Side-chain replacements in a minibinder against an Enterobacterales putative exported protein

The target is a putative exported protein from Enterobacterales, possibly a single domain of it.

Target sequence: MMKNVTMTLAALTLATLSFSSIAANLVDSAPVTQEKVGVITACTSSNSISSLQHEMNVKATRMGASSYRIVGAYGNNRLCGSAEIYK

Starting binder sequence: PTVDEVKAEIRESFDFLVEDGDLEAAKRFVQTLMTLAAEEDTPFNRAILAHLEELLAEVEGLL

Backbone model:
Amino acid sequence: MMKNVTMTLAALTLATLSFSSIAANLVDSAPVTQEKVGVITACTSSNSISSLQHEMNVKATRMGASSYRIVGAYGNNRLCGSAEIYK
Amino acid sequence: PTVDEVKAEIRESFDFLVEDGDLEAAKRFVQTLMTLAAEEDTPFNRAILAHLEELLAEVEGLL
């Protein structure tokens, strides 16, 4: 069980036993009615925003977030990025 | 996730960018996370910020 529910930087993670998660929504701004619960990072092997958004969606959804906001994307050959997640 | 798990994930992403020769991108990656970790002063965020400061110094030495 995770001990800290305060702000965490996200992890690439681990298997879950179920695919029954509700997909997190990509948003352009911090939701007024939701609380920031963490930050996630992702890298893709292609220089494609679509691929990065897909990886961010997967991670945010696994962490149980309702929404996520991509705060930056970086790289010339591979694309890595950071996102805030909310519940 | 634990502090150690988050630090490992950040290191992995940082190393991906450095291995590609994208040192400026690695620096920007670290700087953005530093800004996010500084938004709230918690023991968790302080530990992550210290790790990020080490990575920033590392990439600046490579530039």
């Amino acid at each position: 069980m995770m001990k800290n529910v305060t702000m965490t930087l996200a992890a690439l993670t681990l298997a879950t036993l179920s695919f029954s998660s509700i997909a997190a929504n990509l948003v352009d701004s911090a939701p007024v009615t939701q609380e920031k619960v963490g930050v996630i990072t992702a890298c893709t092997s292609s220089n494609s925003i679509s691929s990065l958004q897909h990886e961010m969606n997967v991670k945010a959804t696994r962490m149980g977030a309702s929404s996520y906001r991509i705060v930056g994307a970086y790289g010339n050959n591979r694309l890595c990025g950071s996102a805030e997640i909310y519940k | 996730p634990t502090v150690d798990e988050v630090k490992a994930e950040i290191r992995e992403s940082f190393d991906f960018l450095v291995e590609d020769g994208d040192l400026e991108a690695a620096k920007r990656f670290v700087q953005t996370l530093m800004t996010l970790a500084a938004e709230e002063d918690t023991p968790f965020n302080r530990a992550i910020l210290a790790h990020l400061e080490e990575l920033l110094a590392e990439v600046e030495g490579l530039l």

All structures here are predicted, and every binding outcome is computed from their interfaces rather than measured.

Trial 1. For the Phe16Val variant, predicted binding to the target improves greatly over the starting design. In the binder's first helix, Phe16 rests against target Cys43 and Arg78. Valine keeps these neighbours and adds target Cys80, although a hydrogen bond from its backbone to Arg78 goes. Binder Ser13 now meets Cys80 too, and binder Asp20 meets target Asn77, so the smaller side chain may let the helix settle closer. This variant becomes the running best.

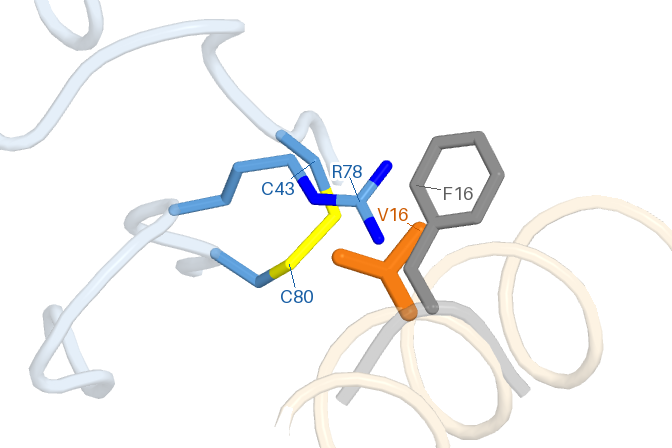
Phe16Val beside target Cys43, Arg78 and Cys80, with the old side chain in gray, the new one in orange and target residues in blue. Here and below, any dashes link polar atoms that lie close in one sampled model; only those that persist from model to model count as bonds in the text.

Trial 2. The Asp22Leu replacement severely compromises predicted affinity. From the loop between the binder's helices, Asp22 hydrogen-bonds to the backbone and side chain of target Asn76. Leucine still lies against target Gly75 and Asn76 but cannot make those bonds, and binder Asp20 loses its bond to the backbone of target Arg78. This target loop appears to need a polar partner, and Asp22 stays.

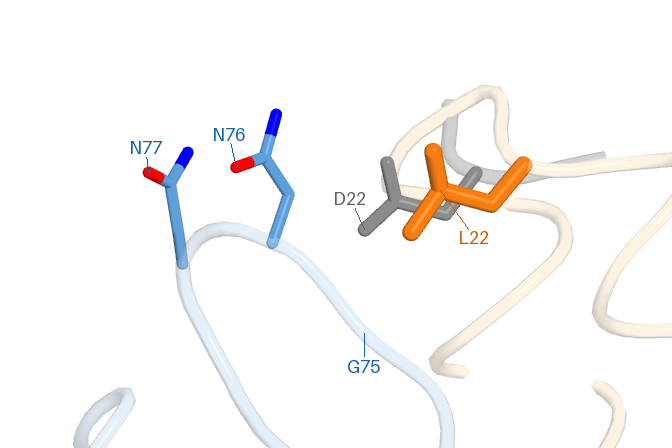
Asp22Leu with target Gly75, Asn76 and Asn77.

Trial 3. The Val16Trp variant, modelled in complex with the target, is a far weaker binder than the running best. Tryptophan touches target Cys43 and Arg78 but misses Cys80, just as phenylalanine does. With both aromatics well behind valine, the likely reading is that this site has little room for a ring. Val16 is kept.

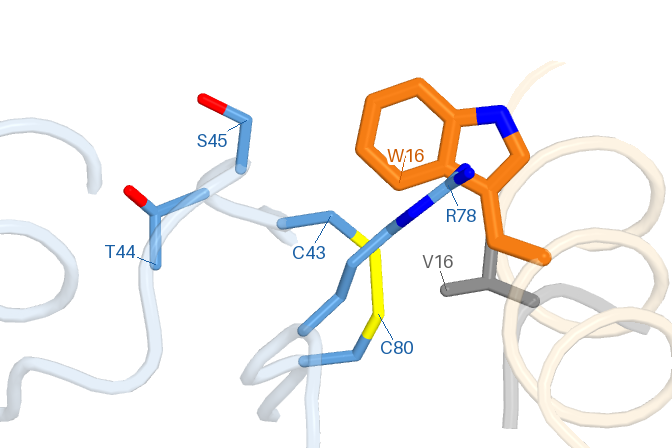
Val16Trp among target Cys43, Thr44, Ser45, Arg78 and Cys80.

Trial 4. Following Glu39Arg, the binder is expected to hold the target more weakly. Glu39, in the binder's second helix, forms a salt bridge with target Lys36 while sitting near the like charge of target Glu84. Arginine pairs with Glu84 instead, but gives up Lys36 and approaches target Arg69. Reversing the charge thus trades one mix of attraction and repulsion for another, apparently on poorer terms, and the glutamate remains.

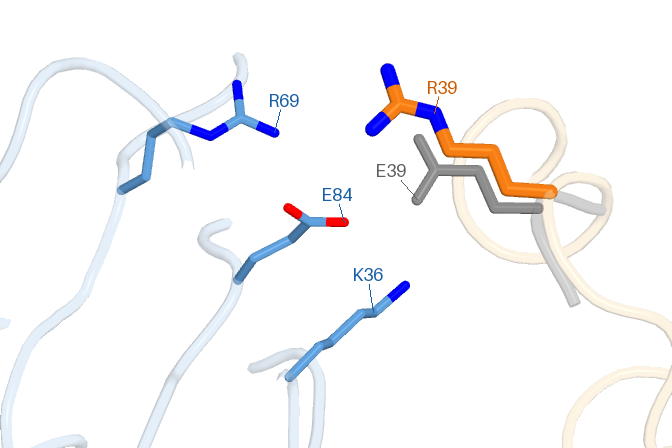
Glu39Arg with target Lys36, Arg69 and Glu84.

Trial 5. For the Arg28Lys variant, predicted binding is essentially unchanged. Either side chain leans from the second helix onto target Tyr74, which suggests that a long aliphatic stem serves here whichever basic group ends it. Binder Phe29 loses its own contact with Tyr74 at no evident cost. The running best keeps Arg28.

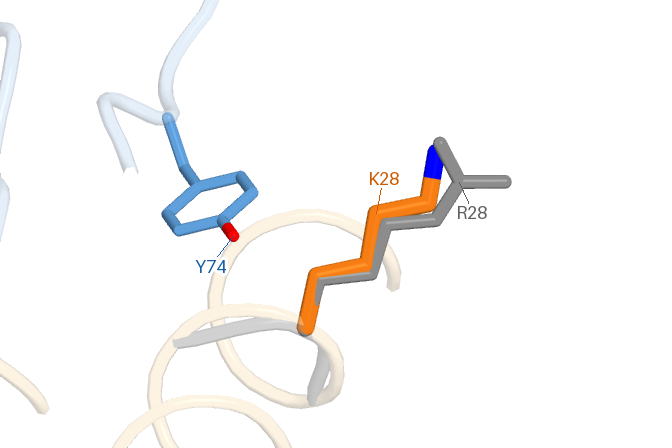
Arg28Lys beside target Tyr74, with the old binder superimposed on the new pose.

Trial 6. The Leu17Ile replacement sharply lowers computed affinity. Leu17, in the first helix, sits against target Cys80, and isoleucine keeps that contact while adding target Tyr74. Its neighbours rearrange, however: binder Ser13 leaves Cys80, and binder Asp20 exchanges its salt bridge and hydrogen bond with target Arg78 for hydrogen bonds to target Asn76 and Asn77. Branching next to the backbone may alter how the helix seats. Leu17 is retained.

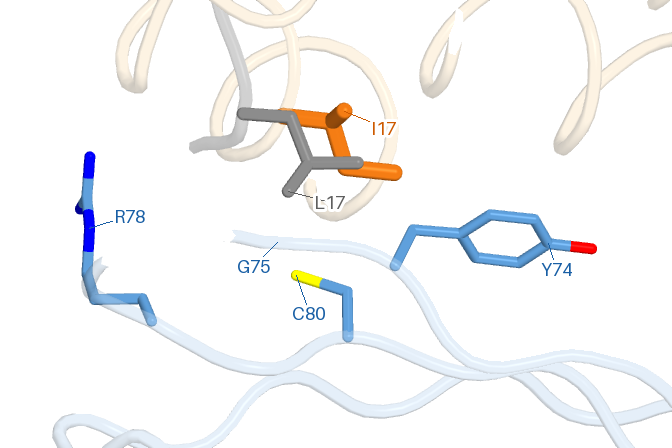
Leu17Ile with target Tyr74, Gly75, Arg78 and Cys80.

Trial 7. The Glu9Tyr variant is seemingly a weaker binder in the modelled complex. Glu9 reaches from the first helix to form a salt bridge with target Lys59. Tyrosine preserves a backbone hydrogen bond to target Thr41 and lies against target Ile40 and Met63, but these nonpolar contacts apparently do not repay the lost charge pair. Glu9 stays.

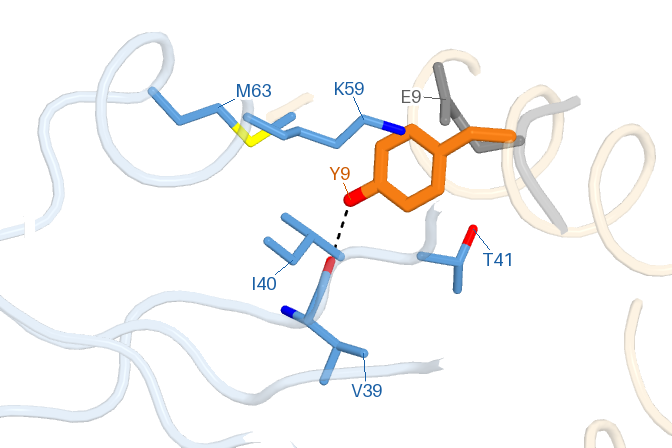
Glu9Tyr near target Val39, Ile40, Thr41, Lys59 and Met63.

Trial 8. Following Thr32Phe, the binder is predicted to bind less tightly. Thr32, midway along the second helix, touches target Val71 and Tyr74 and hydrogen-bonds to the latter. Phenylalanine keeps only Val71, while binder Leu33 parts from target Ser82 and binder Leu36 from target Val71 and Glu84. The missing hydroxyl and the added bulk could each contribute, and the replacement is dropped.

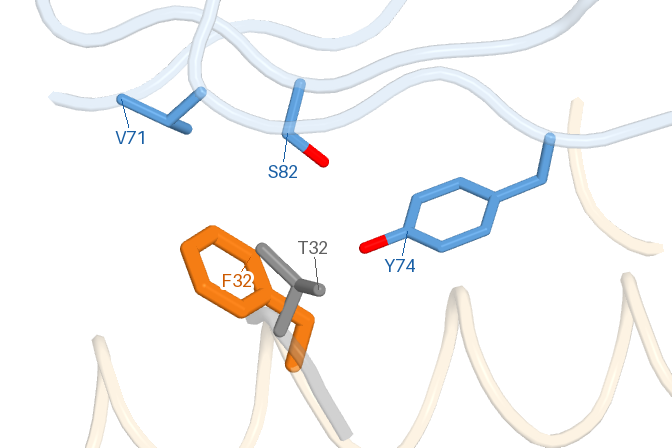
Thr32Phe with target Val71, Tyr74 and Ser82.

Trial 9. For the Phe29Asn variant, modelled binding deteriorates badly. The ring of Phe29 extends from the second helix across the target's strands, touching Thr41, Tyr74 and Gly81. Of these, asparagine retains only Tyr74. It adds a hydrogen bond to target Ser82, but that seems a poor substitute for broad nonpolar cover, particularly over a glycine, which leaves space for a partner's side chain. Phe29 is kept.

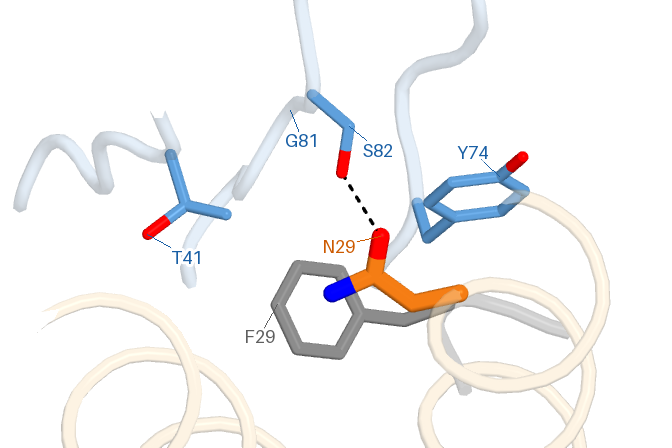
Phe29Asn against target Thr41, Tyr74, Gly81 and Ser82.

Trial 10. The Ala25Thr replacement greatly reduces predicted affinity. Ala25, early in the second helix, puts its methyl group against target Tyr74. The variant cannot be placed reliably on the target, so its contacts are unknown. Threonine is larger and less comfortable in a helix, and either property might be responsible. The running best keeps alanine.

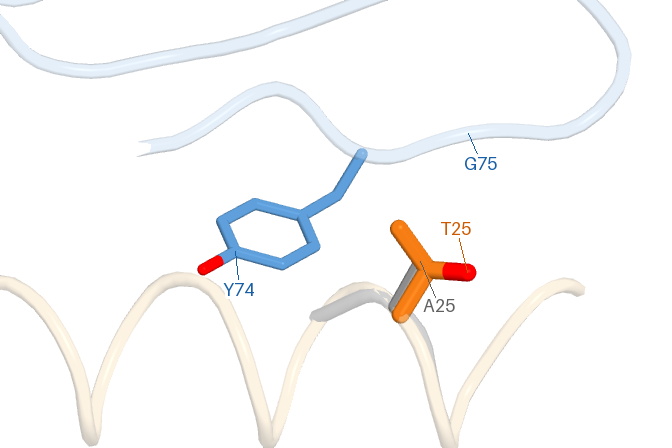
Ala25Thr near target Tyr74 and Gly75, with the variant superimposed on the earlier design's pose.

Trial 11. The Leu36Tyr variant, modelled with the target, comes out a much weaker binder. Leu36, in the second helix, lies over target Val39, Val71 and Glu84. Tyrosine keeps these contacts and hydrogen-bonds to Glu84, but the bond from its backbone to target Lys36 disappears. Binder Leu33 also leaves target Ser82, and binder Pro1 leaves target Met63, hinting that the ring fits only by shifting the binder. Leu36 remains.

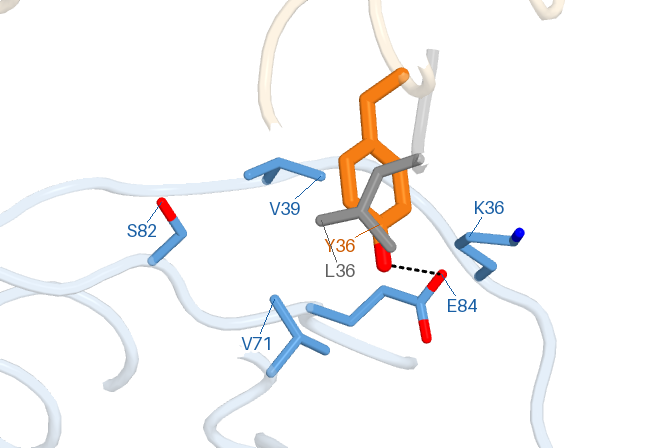
Leu36Tyr with target Lys36, Val39, Val71, Ser82 and Glu84.

Trial 12. Following Leu33Phe, the binder is expected to bind more weakly. Leu33 projects from the second helix onto target Thr41 and Ser82. Phenylalanine holds on to Thr41 but exchanges Ser82 for target Val39. The rigid ring may fit less snugly, though so even an exchange does not really explain the loss. Leu33 stays.

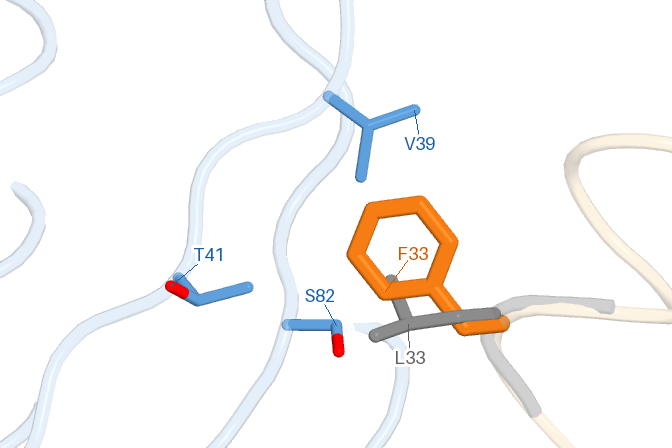
Leu33Phe beside target Val39, Thr41 and Ser82.

Trial 13. For the Phe29Val variant, computed binding falls steeply. Valine reaches target Tyr74 but no longer Thr41 or Gly81; binder Leu33 also loses Thr41, and binder Ser13 loses target Cys80. Since a small nonpolar residue fares badly here, as the polar asparagine does, hydrophobicity alone seems insufficient, and the reach of the ring probably matters. Phe29 is again retained.

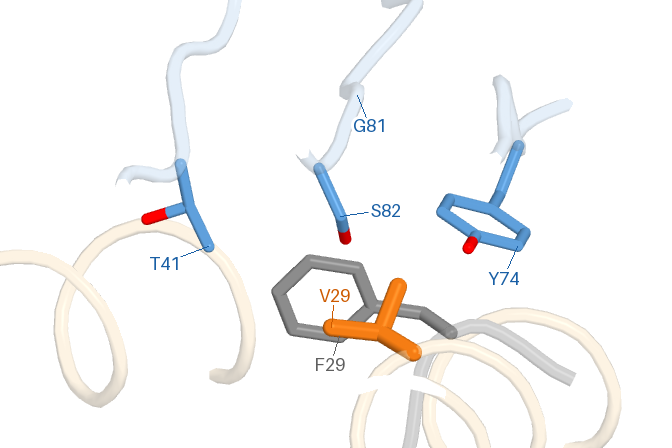
Phe29Val against target Thr41, Tyr74, Gly81 and Ser82.

Trial 14. The Leu36Ser replacement leaves predicted affinity about where it was. Serine gives up leucine's packing against target Val39, Val71 and Glu84, but keeps the backbone bond to target Lys36 and adds side-chain hydrogen bonds to Lys36 and Glu84. Polar contacts can apparently stand in for nonpolar ones here, provided the residue avoids the disturbance seen with tyrosine. With no clear gain, the running best keeps Leu36.

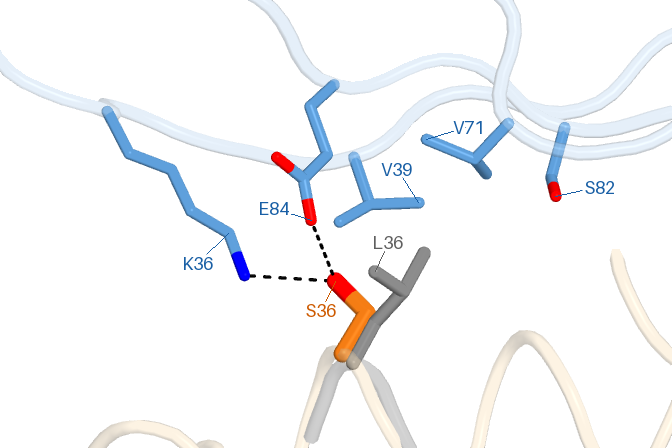
Leu36Ser with target Lys36, Val39, Val71, Ser82 and Glu84.

Trial 15. The Thr2Ser variant, as modelled, is seemingly no different as a binder. Position 2 lies in the binder's N-terminal loop, where neither residue makes lasting contact with the target, so removing a methyl group presumably changes little. The replacement is not carried forward.

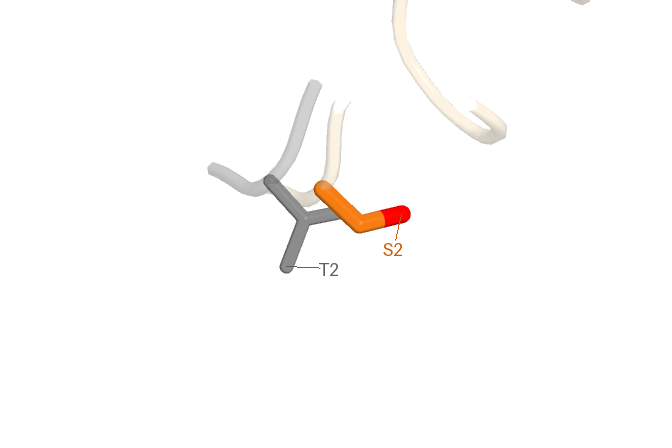
Thr2Ser, with no target residue near enough to be drawn.

Trial 16. Following Leu17Lys, the binder is predicted to bind far more weakly. No dependable arrangement of the complex emerges, so any explanation rests on leucine's contact with target Cys80. Lysine would bring a charge to that nonpolar spot, and the cost of stripping away its water is a plausible cause. Leu17 stays.

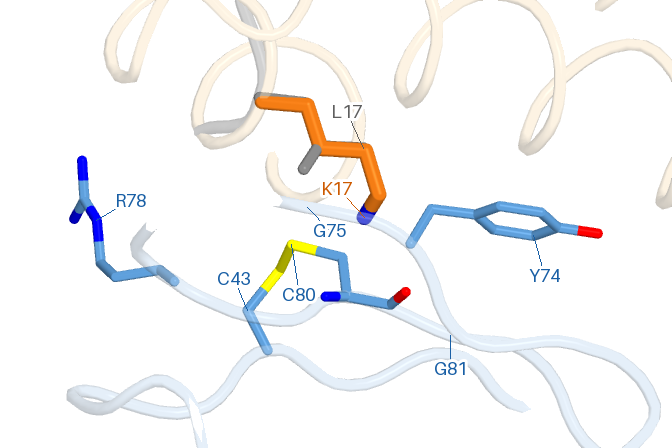
Leu17Lys near target Cys43, Tyr74, Arg78 and Cys80, with the variant superimposed on the earlier design's pose.

Trial 17. For the Ala37Tyr variant, predicted binding improves. Ala37, late in the second helix, has no persistent contact with the target, whereas tyrosine is long enough to reach target Val39. Binder Phe29 also picks up target Cys80. The ring seems to extend the interface without displacing anything already there. This variant, carrying Val16 and Tyr37, becomes the running best.

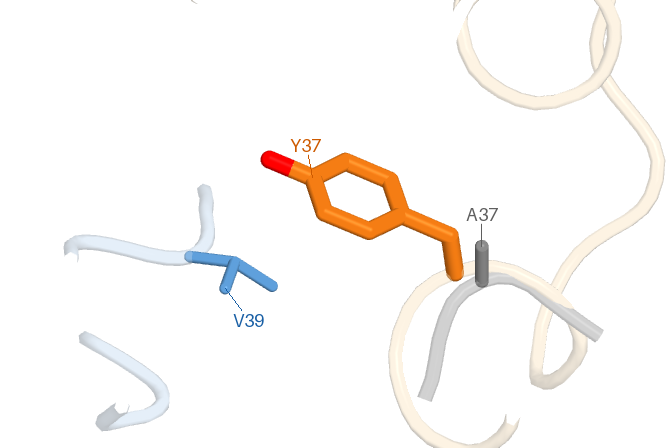
Ala37Tyr beside target Val39.

Trial 18. The Leu17Phe replacement leaves computed affinity level with that of the new running best. Phenylalanine keeps target Cys80 and spreads onto target Tyr74 and Gly75, while binder Asp20 gains a hydrogen bond to target Asn77 and holds on to target Arg78. The extra contacts bring no clear benefit. Like leucine, phenylalanine is nonpolar and unbranched at the beta carbon, which may be why it is tolerated. Leu17 is kept.

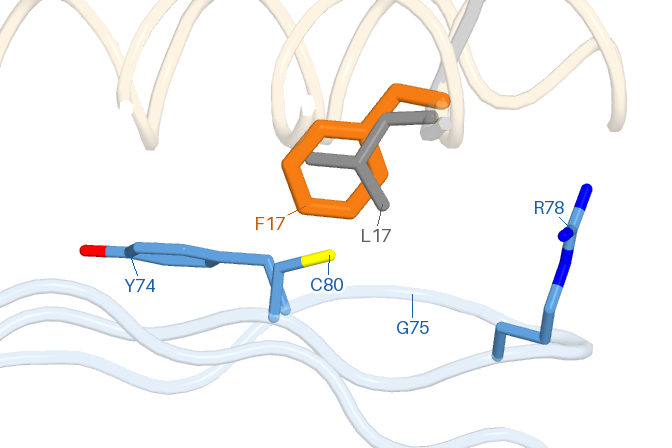
Leu17Phe with target Tyr74, Gly75, Arg78 and Cys80.

Trial 19. The Ala25Thr variant, now modelled with Tyr37 present, is again a far weaker binder. This time the contacts can be read: threonine still touches target Tyr74, but binder Asp22 loses target Gly75, and binder Phe29 loses target Cys80 and Gly81. The extra bulk probably props these neighbours away from the surface. Ala25 stays.

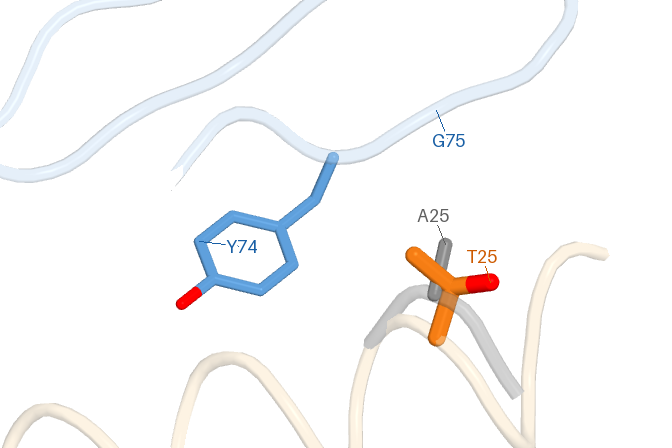
Ala25Thr in the Tyr37 binder, near target Tyr74 and Gly75.

The best design overall is that of trial 17, which carries Phe16Val and Ala37Tyr. Its interface is modelled with confidence, and it is predicted to bind far better than the starting design.

Final binder sequence: PTVDEVKAEIRESFDVLVEDGDLEAAKRFVQTLMTLYAEEDTPFNRAILAHLEELLAEVEGLL

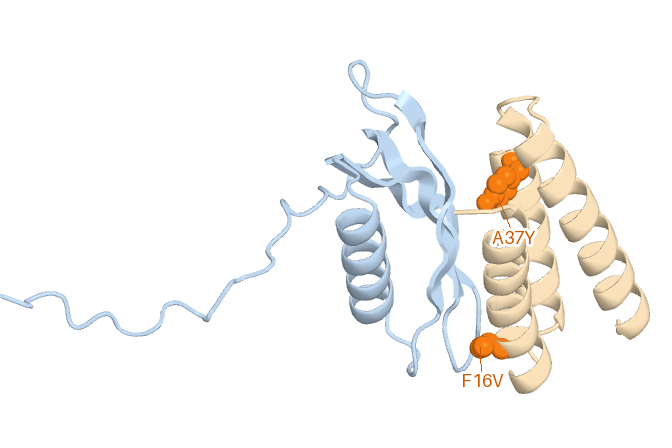
The whole final complex, with the target in pale blue, the binder in pale orange, and binder side chains Val16 and Tyr37 as orange spheres.

Against this target, the predictions favor closely fitted nonpolar side chains over the strands bearing target Thr41, Cys43, Tyr74, Cys80 and Gly81. On the binder, that means a compact valine at 16, leucine or phenylalanine at 17, a small alanine at 25, a broad phenylalanine ring at 29 and leucine at 33. Tyrosine at 37 usefully extends the cover over target Val39.

Around this core, they favor keeping the polar pairings: binder Asp22 with target Asn76, binder Thr32 with target Tyr74, and binder Glu9 and Glu39 with target Lys59 and Lys36, respectively. The pairing of binder Asp20 with target Arg78 may matter as well, though Asp20 itself is never replaced. There is some freedom elsewhere on the binder, with lysine accepted at 28 and serine at 2 or 36.

The changes to avoid, by these predictions, are aromatic bulk at binder positions 16, 32, 33 and 36, beta branching at 17 or 25, lysine at 17, a smaller residue at 29, and loss of the acid at 9, 22 or 39. A new contact is not enough in itself, since several variants gain one while giving up others and are predicted to bind more weakly.